The target is a ribosome-associated protein from a bacterium of the Terrabacteria group, or possibly one domain of that protein.

Target sequence: MTETNAPDAQPLPIRDESIRLGQALKLASLVDDGAMARDVVTDGLVTVNGAVETRRGAQLHDGDVVEFAGEAFVVQAEQA

The binder is a nanobody, which starts as: QWQLVESGGGLVQAGGSLRLSCTASGFTFSDHANAWYRQTAGNEREWVAFILTSGSTYYAKSVKGRFTISRDNAKNTVYLQMNSLKPEDTAVYYCATMVLHDDGRTLSIYWGQGTPVTVSS

In silico complex, binder last:
Amino acid sequence: MTETNAPDAQPLPIRDESIRLGQALKLASLVDDGAMARDVVTDGLVTVNGAVETRRGAQLHDGDVVEFAGEAFVVQAEQA
Amino acid sequence: QWQLVESGGGLVQAGGSLRLSCTASGFTFSDHANAWYRQTAGNEREWVAFILTSGSTYYAKSVKGRFTISRDNAKNTVYLQMNSLKPEDTAVYYCATMVLHDDGRTLSIYWGQGTPVTVSS
């Protein structure tokens, strides 16, 4: 969890109903690659909806907010 | 009590180098992720470099290739070697230790006092 005010979350559109956390971090360009995604998530540096998430395979759905290193995105899933 | 003490900041000419140090007392650095952050006037703190529990290092795009984070476990000290410094690197640099609690849901960040770095053109 950062000690600053929550940053403005940028939309992250996805084609499916959900996306894995590690994939979302890469898609949002917050990490360089899968190894970085694993390392930063495992060490507790990433939050989902304000709580630390340590599993890079955690599923994100429409409206979920992810924060890392002062950057944030909100998942926008395709609606039926 | 747990403390982080930074040193090594100062005034340096563009193109020069500085090495920042951060020494921990009351806990062991290598058990946690460690970072350097920096803050320019009127802006939020931004990350600069991480050294994670795995030993892997990651850098902000603006410093990659110029800055190196390292850890000396025998001295309980984390370093930031800053080469090819530019005026835009002028900031207060903060050492941070990120402590993941046993619940796996809470991260506490311990900050140093900050060490000013000024890079003149």
């Amino acid at each position: 969890m950062t000690e600053t005010n929550a940053p403005d979350a940028q939309p992250l559109p996805i084609r499916d109903e959900s996306i894995r956390l590690g994939q979302a971090l890469k898609l949002a360009s917050l990490v360089d690659d899968g190894a970085m995604a694993r390392d930063v998530v495992t060490d507790g540096l990433v939050t989902v909806n304000g709580a630390v998430e340590t599993r890079r395979g955690a599923q994100l759905h429409d409206g979920d907010v992810v924060e890392f290193a002062g950057e944030a995105f909100v998942v926008q899933a395709e609606q039926a | 009590q747990w403390q982080l003490v930074e040193s090594g900041g100062g005034l340096v000419q563009a193109g020069g180098s500085l090495r920042l140090s951060c020494t921990a007392s009351g806990f062991t650095f290598s058990d946690h992720a460690n970072a350097w952050y920096r803050q320019t006037a009127g802006n939020e703190r931004e990350w600069v470099a991480f050294i994670l529990t795995s030993g892997s290092t990651y850098y902000a795009k603006s410093v990659k290739g110029r800055f190196t984070i390292s850890r000396d476990n025998a001295k309980n000290t984390v370093y930031l070697q800053m080469n090819s410094l530019k005026p835009e690197d002028t900031a207060v640099y903060y050492c941070a230790t990120m402590v993941l609690h046993d619940d796996g849901r809470t991260l506490s960040i311990y900050w140093g006092q900050g060490t000013p770095v000024t890079v003149s053109s």

Both chains are numbered sequentially, without an antibody numbering scheme. The site on the target spans a helix bearing Met36, Asp39 and Asp43, loop residues including Gly44, Leu45, Val52 and Ala69, and Phe68 on a strand. All structures and outcomes here come from computing and comparing models of the complex, and none is measured.

Phe50Ile + Ser54Tyr, both in CDR2, presumably leaves the nanobody on par with the starting design in binding. Phe50 lies against target Leu45, Phe68 and Ala69, whereas the smaller isoleucine reaches only Phe68. Position 54 stays peripheral, grazing target Asp39 as serine and Asp43 as tyrosine. The contacts do not explain why the lost packing costs so little. The starting design is kept.

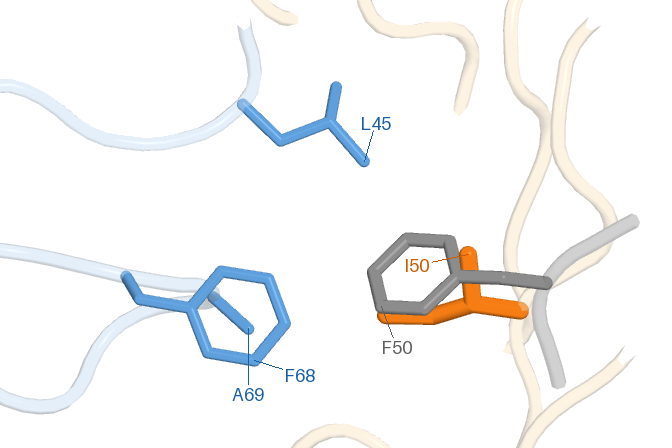
Phe50Ile beside target Leu45, Phe68 and Ala69, with the old side chain in gray, the new one in orange and target residues in blue. These views use one predicted model apiece and draw its polar contacts as dashes; the description keeps to bonds found in a majority of the models.

With Thr53Val + Ser56Asp, also in CDR2, predicted binding is diminished. Thr53 hydrogen-bonds to target Asp43 through both backbone and side chain, and Ser56 bonds to target Asp39. Neither replacement holds a steady contact, and the binder shifts. Valine has threonine's shape without its hydroxyl, and aspartate brings negative charge toward an acidic helix, so either could be responsible.

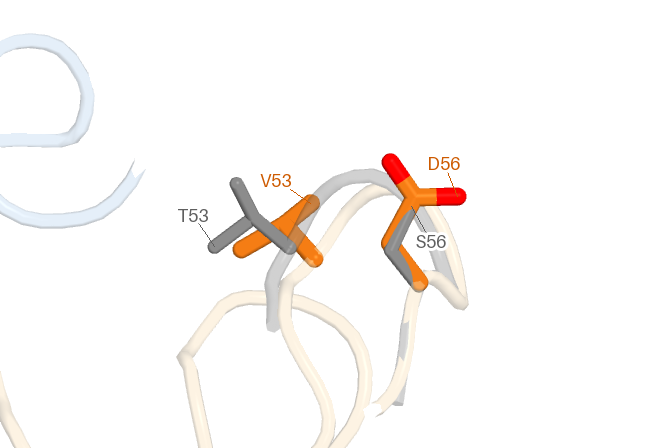
Thr53Val + Ser56Asp, with the old binder laid onto the new pose.

Judged against the starting design, the Leu52Ile mutant is predicted to hold the target more firmly. This CDR2 residue keeps its contact with target Asp39 and trades Val40 for Asp43. Isoleucine is the same size as leucine but branches nearer the backbone, which may fit the helix surface better. This mutant becomes the best design so far.

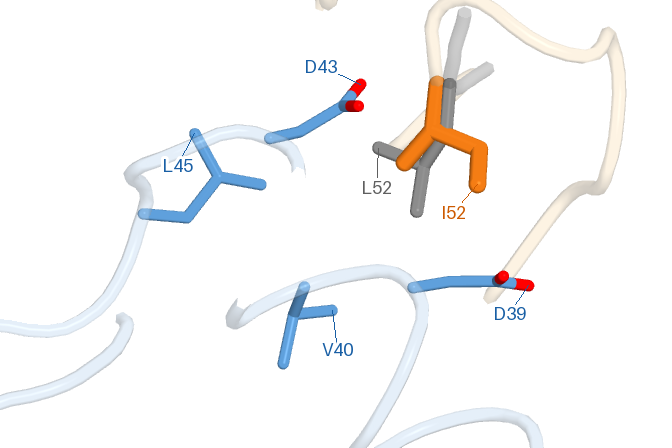
Leu52Ile among target Asp39, Val40, Asp43 and Leu45.

Thr53Asp + Arg105Met is expected to make a far poorer binder than the best design so far. The threonine's hydrogen bonds to target Asp43 give way to two neighboring carboxylates, and the pose moves. In CDR3, position 105 keeps its backbone hydrogen bond with target Val52, which needs no particular side chain. Repulsion at 53 is the likelier cause, though the pair cannot be separated.

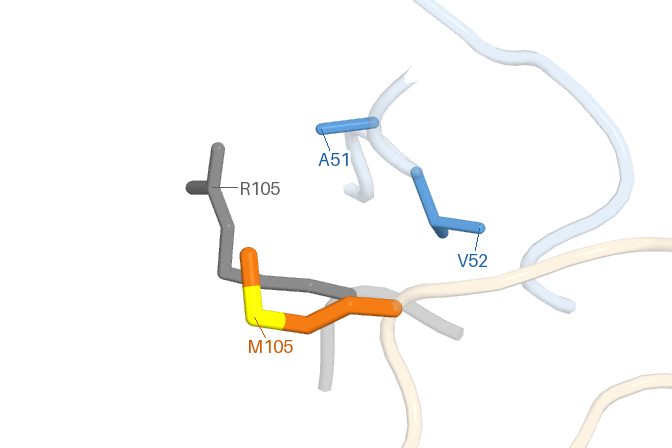
Arg105Met next to target Ala51 and Val52.

Gly104Ile + Arg105Trp, in CDR3, sharply reduces modelled binding. Gly104 skims target Val52 and Thr54, while the isoleucine only brushes target Met1. Trp105 retains the backbone bond to target Val52 and adds packing there, but the binder shifts, and its Leu100 and Leu107 both leave target Gly44. The added bulk, or the loss of glycine's flexibility, may disturb how the loop sits.

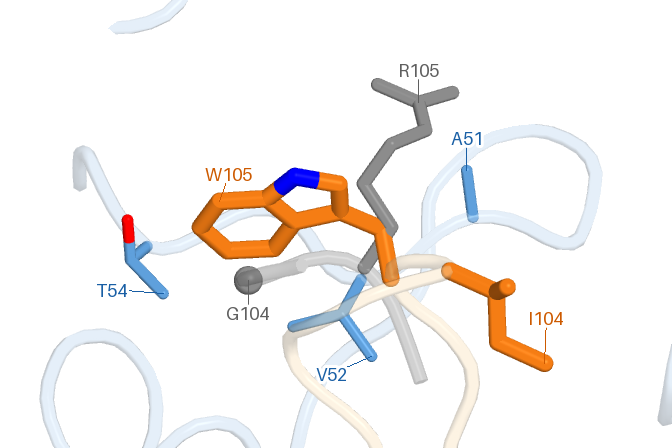
Gly104Ile + Arg105Trp near target Ala51, Val52 and Thr54.

Compared with the best design so far, Ser56Phe gives a much looser predicted grip. Serine and phenylalanine alike make only glancing contact with target Asp39 in this background. The losses appear elsewhere, as binder Ala33 parts from target Asp43, and binder Leu100 and Leu107 from target Gly44. The ring apparently finds no pocket and may unsettle the wider interface.

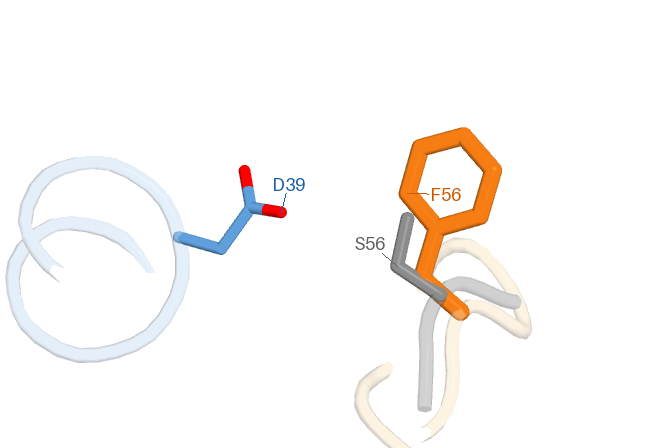
Ser56Phe beside target Asp39.

Ile52His + Tyr58Trp presumably makes binding far inferior. Before the change, Ile52 rests on target Asp39 and Asp43, while Tyr58, also in CDR2, lies against target Met36 and Asp39 and hydrogen-bonds to the latter. The mutant cannot be placed reliably on the target, so its contacts are unknown. Losing the compact hydrophobic side chain and losing the tyrosine hydroxyl are both plausible causes.

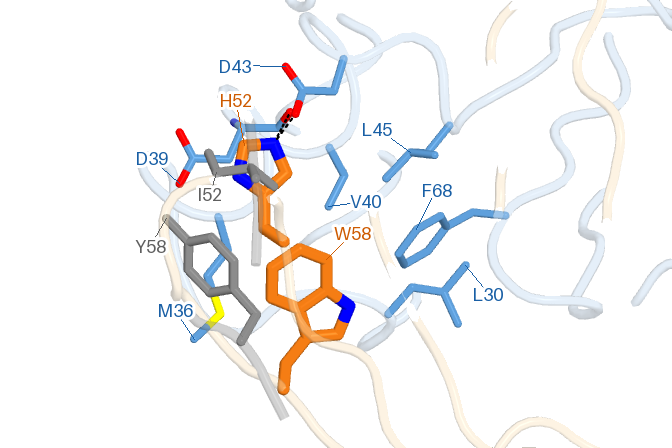
Ile52His + Tyr58Trp with target residues including Met36, Asp39 and Asp43.

Next is Phe50Leu + Thr53His, which lowers computed binding. Leu50 still meets target Leu45 and Phe68 but not Ala69. His53 keeps packing and a hydrogen bond with target Asp43, yet the backbone bond is gone. The binder also shifts and loses its packing on target Gly44. Histidine may be unable to reproduce threonine's geometry, although the change at 50 could contribute.

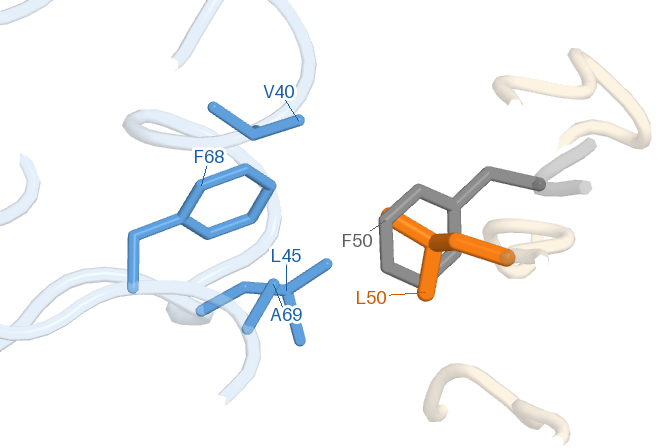
Phe50Leu among target Val40, Leu45, Phe68 and Ala69.

The predicted hold of Thr53Pro + Arg105Met is much weaker than that of the best design so far. Proline has neither a backbone NH nor a hydroxyl to donate, and it scarcely reaches target Asp43. Met105 again preserves the backbone bond to target Val52 as the pose moves. The lost bonds at 53 offer a ready explanation, but Arg105Met is not tested alone and may carry its own cost.

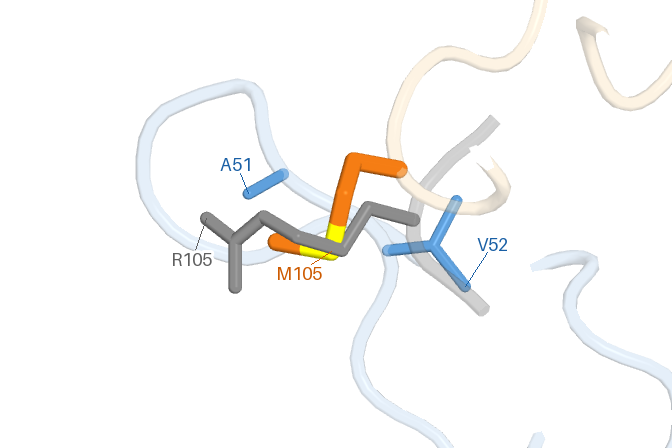
Arg105Met alongside target Ala51 and Val52.

Ile52Arg + Leu107Phe is predicted to yield a far inferior binder. It replaces both the isoleucine on target Asp39 and Asp43 and the CDR3 leucine on target Gly44 and Leu45. Arginine might seem a natural partner for those aspartates, but no trustworthy arrangement of the complex emerges. Crowding by either larger side chain is possible, though there are no contacts to confirm it.

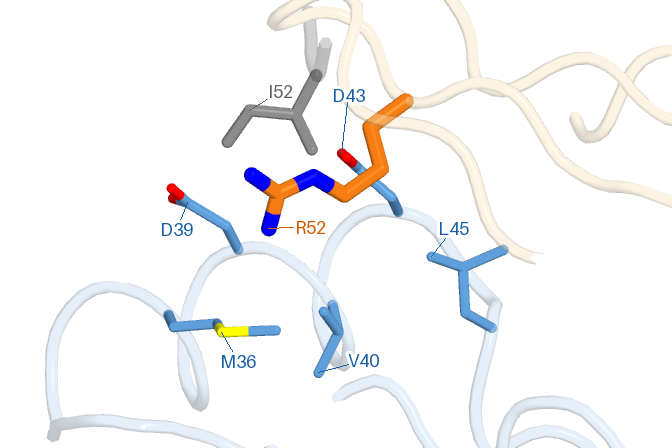
Ile52Arg with target Met36, Asp39, Val40, Asp43 and Leu45.

With Ile52Tyr + Leu107Asn, modelled binding falls steeply. Tyr52 spreads over target Asp39, Val40, Asp43 and Leu45. Asn107 exchanges leucine's packing for a hydrogen bond to the target's Gly44 backbone and contact with its Val52. Binder Ser54 gains a bond to target Asp39, while framework Trp47 comes off target Ala69. The contacts do not readily explain so large a drop, and they show that touching more residues need not mean a better fit.

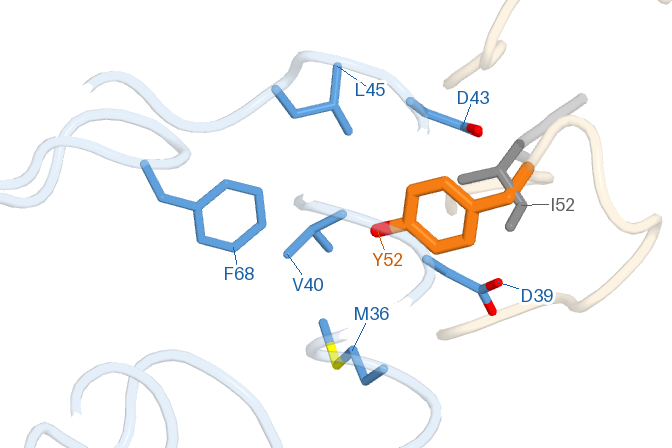
Ile52Tyr amid target residues including Asp39, Val40, Asp43 and Leu45.

Against the best design so far, Met98Phe + Leu107Arg has a firmer predicted hold. In CDR3, Phe98 covers target Leu45 as methionine does. Arg107 replaces leucine's packing with hydrogen bonds to the backbone of target Gly44 and Leu45, and lies along target Val52. Its guanidinium group probably suits the loop's carbonyl oxygens, though the ring at 98 may also help. Both mutations are carried forward with Leu52Ile.

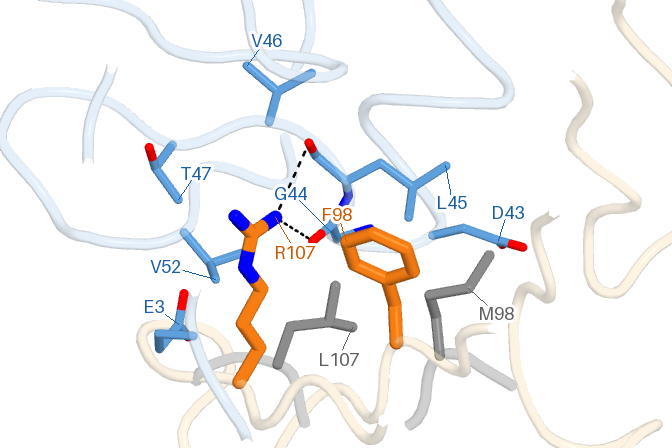
Met98Phe + Leu107Arg with target residues including Gly44, Leu45 and Val52.

Ile52Glu + Arg107Asn presumably leaves binding far below this new standard. In place of isoleucine's packing on target Asp39, Glu52 sets a negative charge near both Asp39 and Asp43, and neighboring binder Thr53 loses its hold on Asp43. Asn107 still meets target Gly44 and Val52 but lacks the bond to Leu45. Repulsion and shorter reach may both matter.

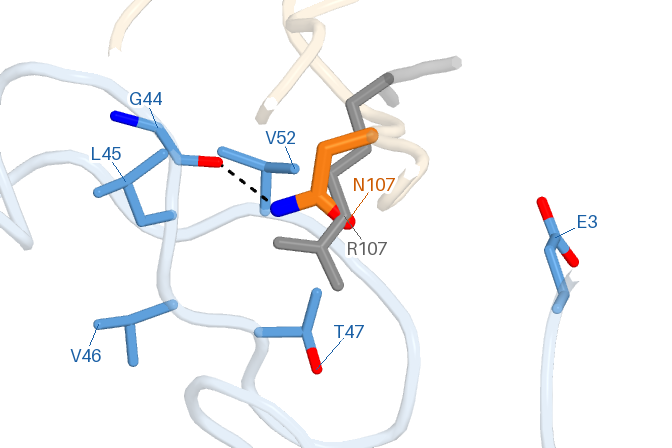
Arg107Asn near target residues including Gly44, Leu45 and Val52.

Leu100Phe + Arg107Lys greatly diminishes predicted binding. At CDR3 position 100, either side chain contacts target Val52 and Thr54. Lys107 leans on target Thr47 and Val52 but makes none of arginine's bonds to the backbone. This suggests that positive charge alone is insufficient at 107, although the larger ring at 100 may share the blame.

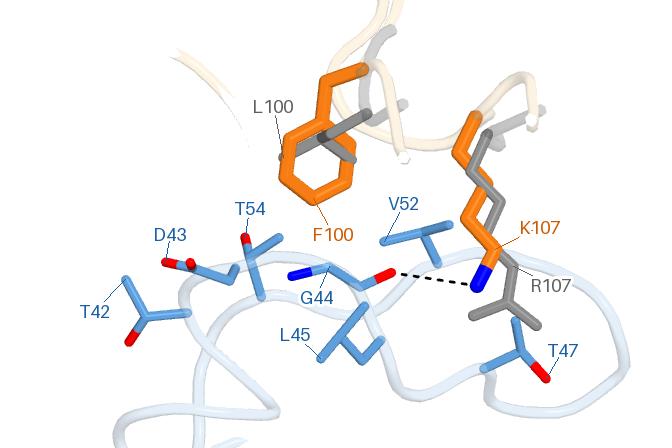
Leu100Phe + Arg107Lys with target residues including Gly44, Leu45, Thr47, Val52 and Thr54.

Relative to the best design so far, Arg105Lys + Arg107Gln is expected to grip much more loosely. Lys105 maintains the backbone bond with target Val52. Gln107, like asparagine, bonds to target Gly44 and touches Val52 but misses the Leu45 backbone. That recurring loss points toward arginine's ability to bridge adjacent carbonyls, without ruling out an effect at 105.

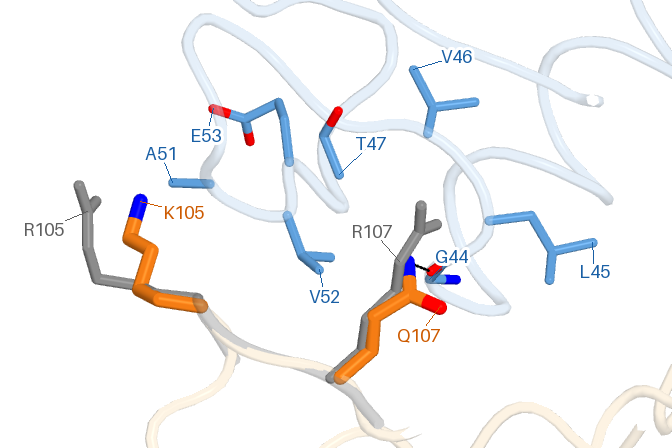
Arg105Lys + Arg107Gln beside target residues including Gly44, Leu45 and Val52.

Phe98Tyr + Ser108Asp presumably makes a binder superior to the best design so far. Tyr98 sits on target Leu45 just as phenylalanine does, and CDR3 position 108 has no lasting target contact as either serine or aspartate. The contacts therefore leave the gain unexplained, and neither mutation can take sole credit. Both are kept.

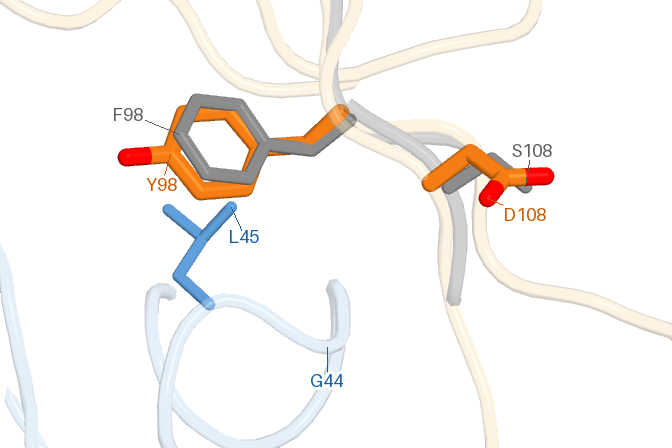
Phe98Tyr + Ser108Asp with target Gly44 and Leu45.

The best design overall is Leu52Ile + Met98Tyr + Leu107Arg + Ser108Asp. It is predicted to bind far better than the start, and its interface is modelled with confidence.

Final sequence: QWQLVESGGGLVQAGGSLRLSCTASGFTFSDHANAWYRQTAGNEREWVAFIITSGSTYYAKSVKGRFTISRDNAKNTVYLQMNSLKPEDTAVYYCATYVLHDDGRTRDIYWGQGTPVTVSS

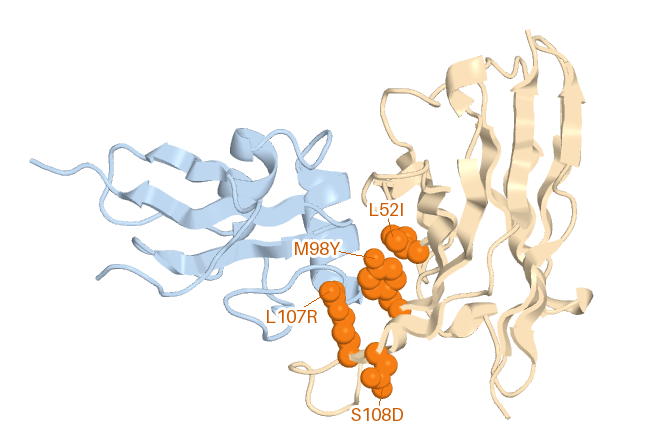
The whole final complex, with the target in pale blue, the binder in pale orange and side chains that differ from the start as orange spheres.

Along the target's acidic helix, the predictions favor close packing and neutral hydrogen-bond donors from CDR2: a compact Ile52 against target Asp39, Thr53 bonding to Asp43 through backbone and hydroxyl, and Tyr58 meeting Met36 and Asp39. The target's hydrophobic patch of Leu45, Phe68 and Ala69 is covered by the binder's aromatic Tyr37, Trp47, Phe50 and Tyr98, though isoleucine at 50 is tolerated alongside Ser54Tyr. At the target's loops, the favored binder uses Arg107 to bridge the Gly44 and Leu45 backbone, Leu100 to rest on Gly44 and Val52, and the backbone of Arg105 to pair with Val52. Framework Lys64 adds a salt bridge to target Asp32, whose worth is untested.

The predictions disfavor acidic residues facing the helix, large or charged residues at binder position 52, replacement of Thr53, phenylalanine at 56, added bulk at 104 and 105, and lysine or an amide in place of Arg107. Apart from Ser56Phe, these warnings rest on paired mutations, so they are most persuasive where different mutants lose the same contact.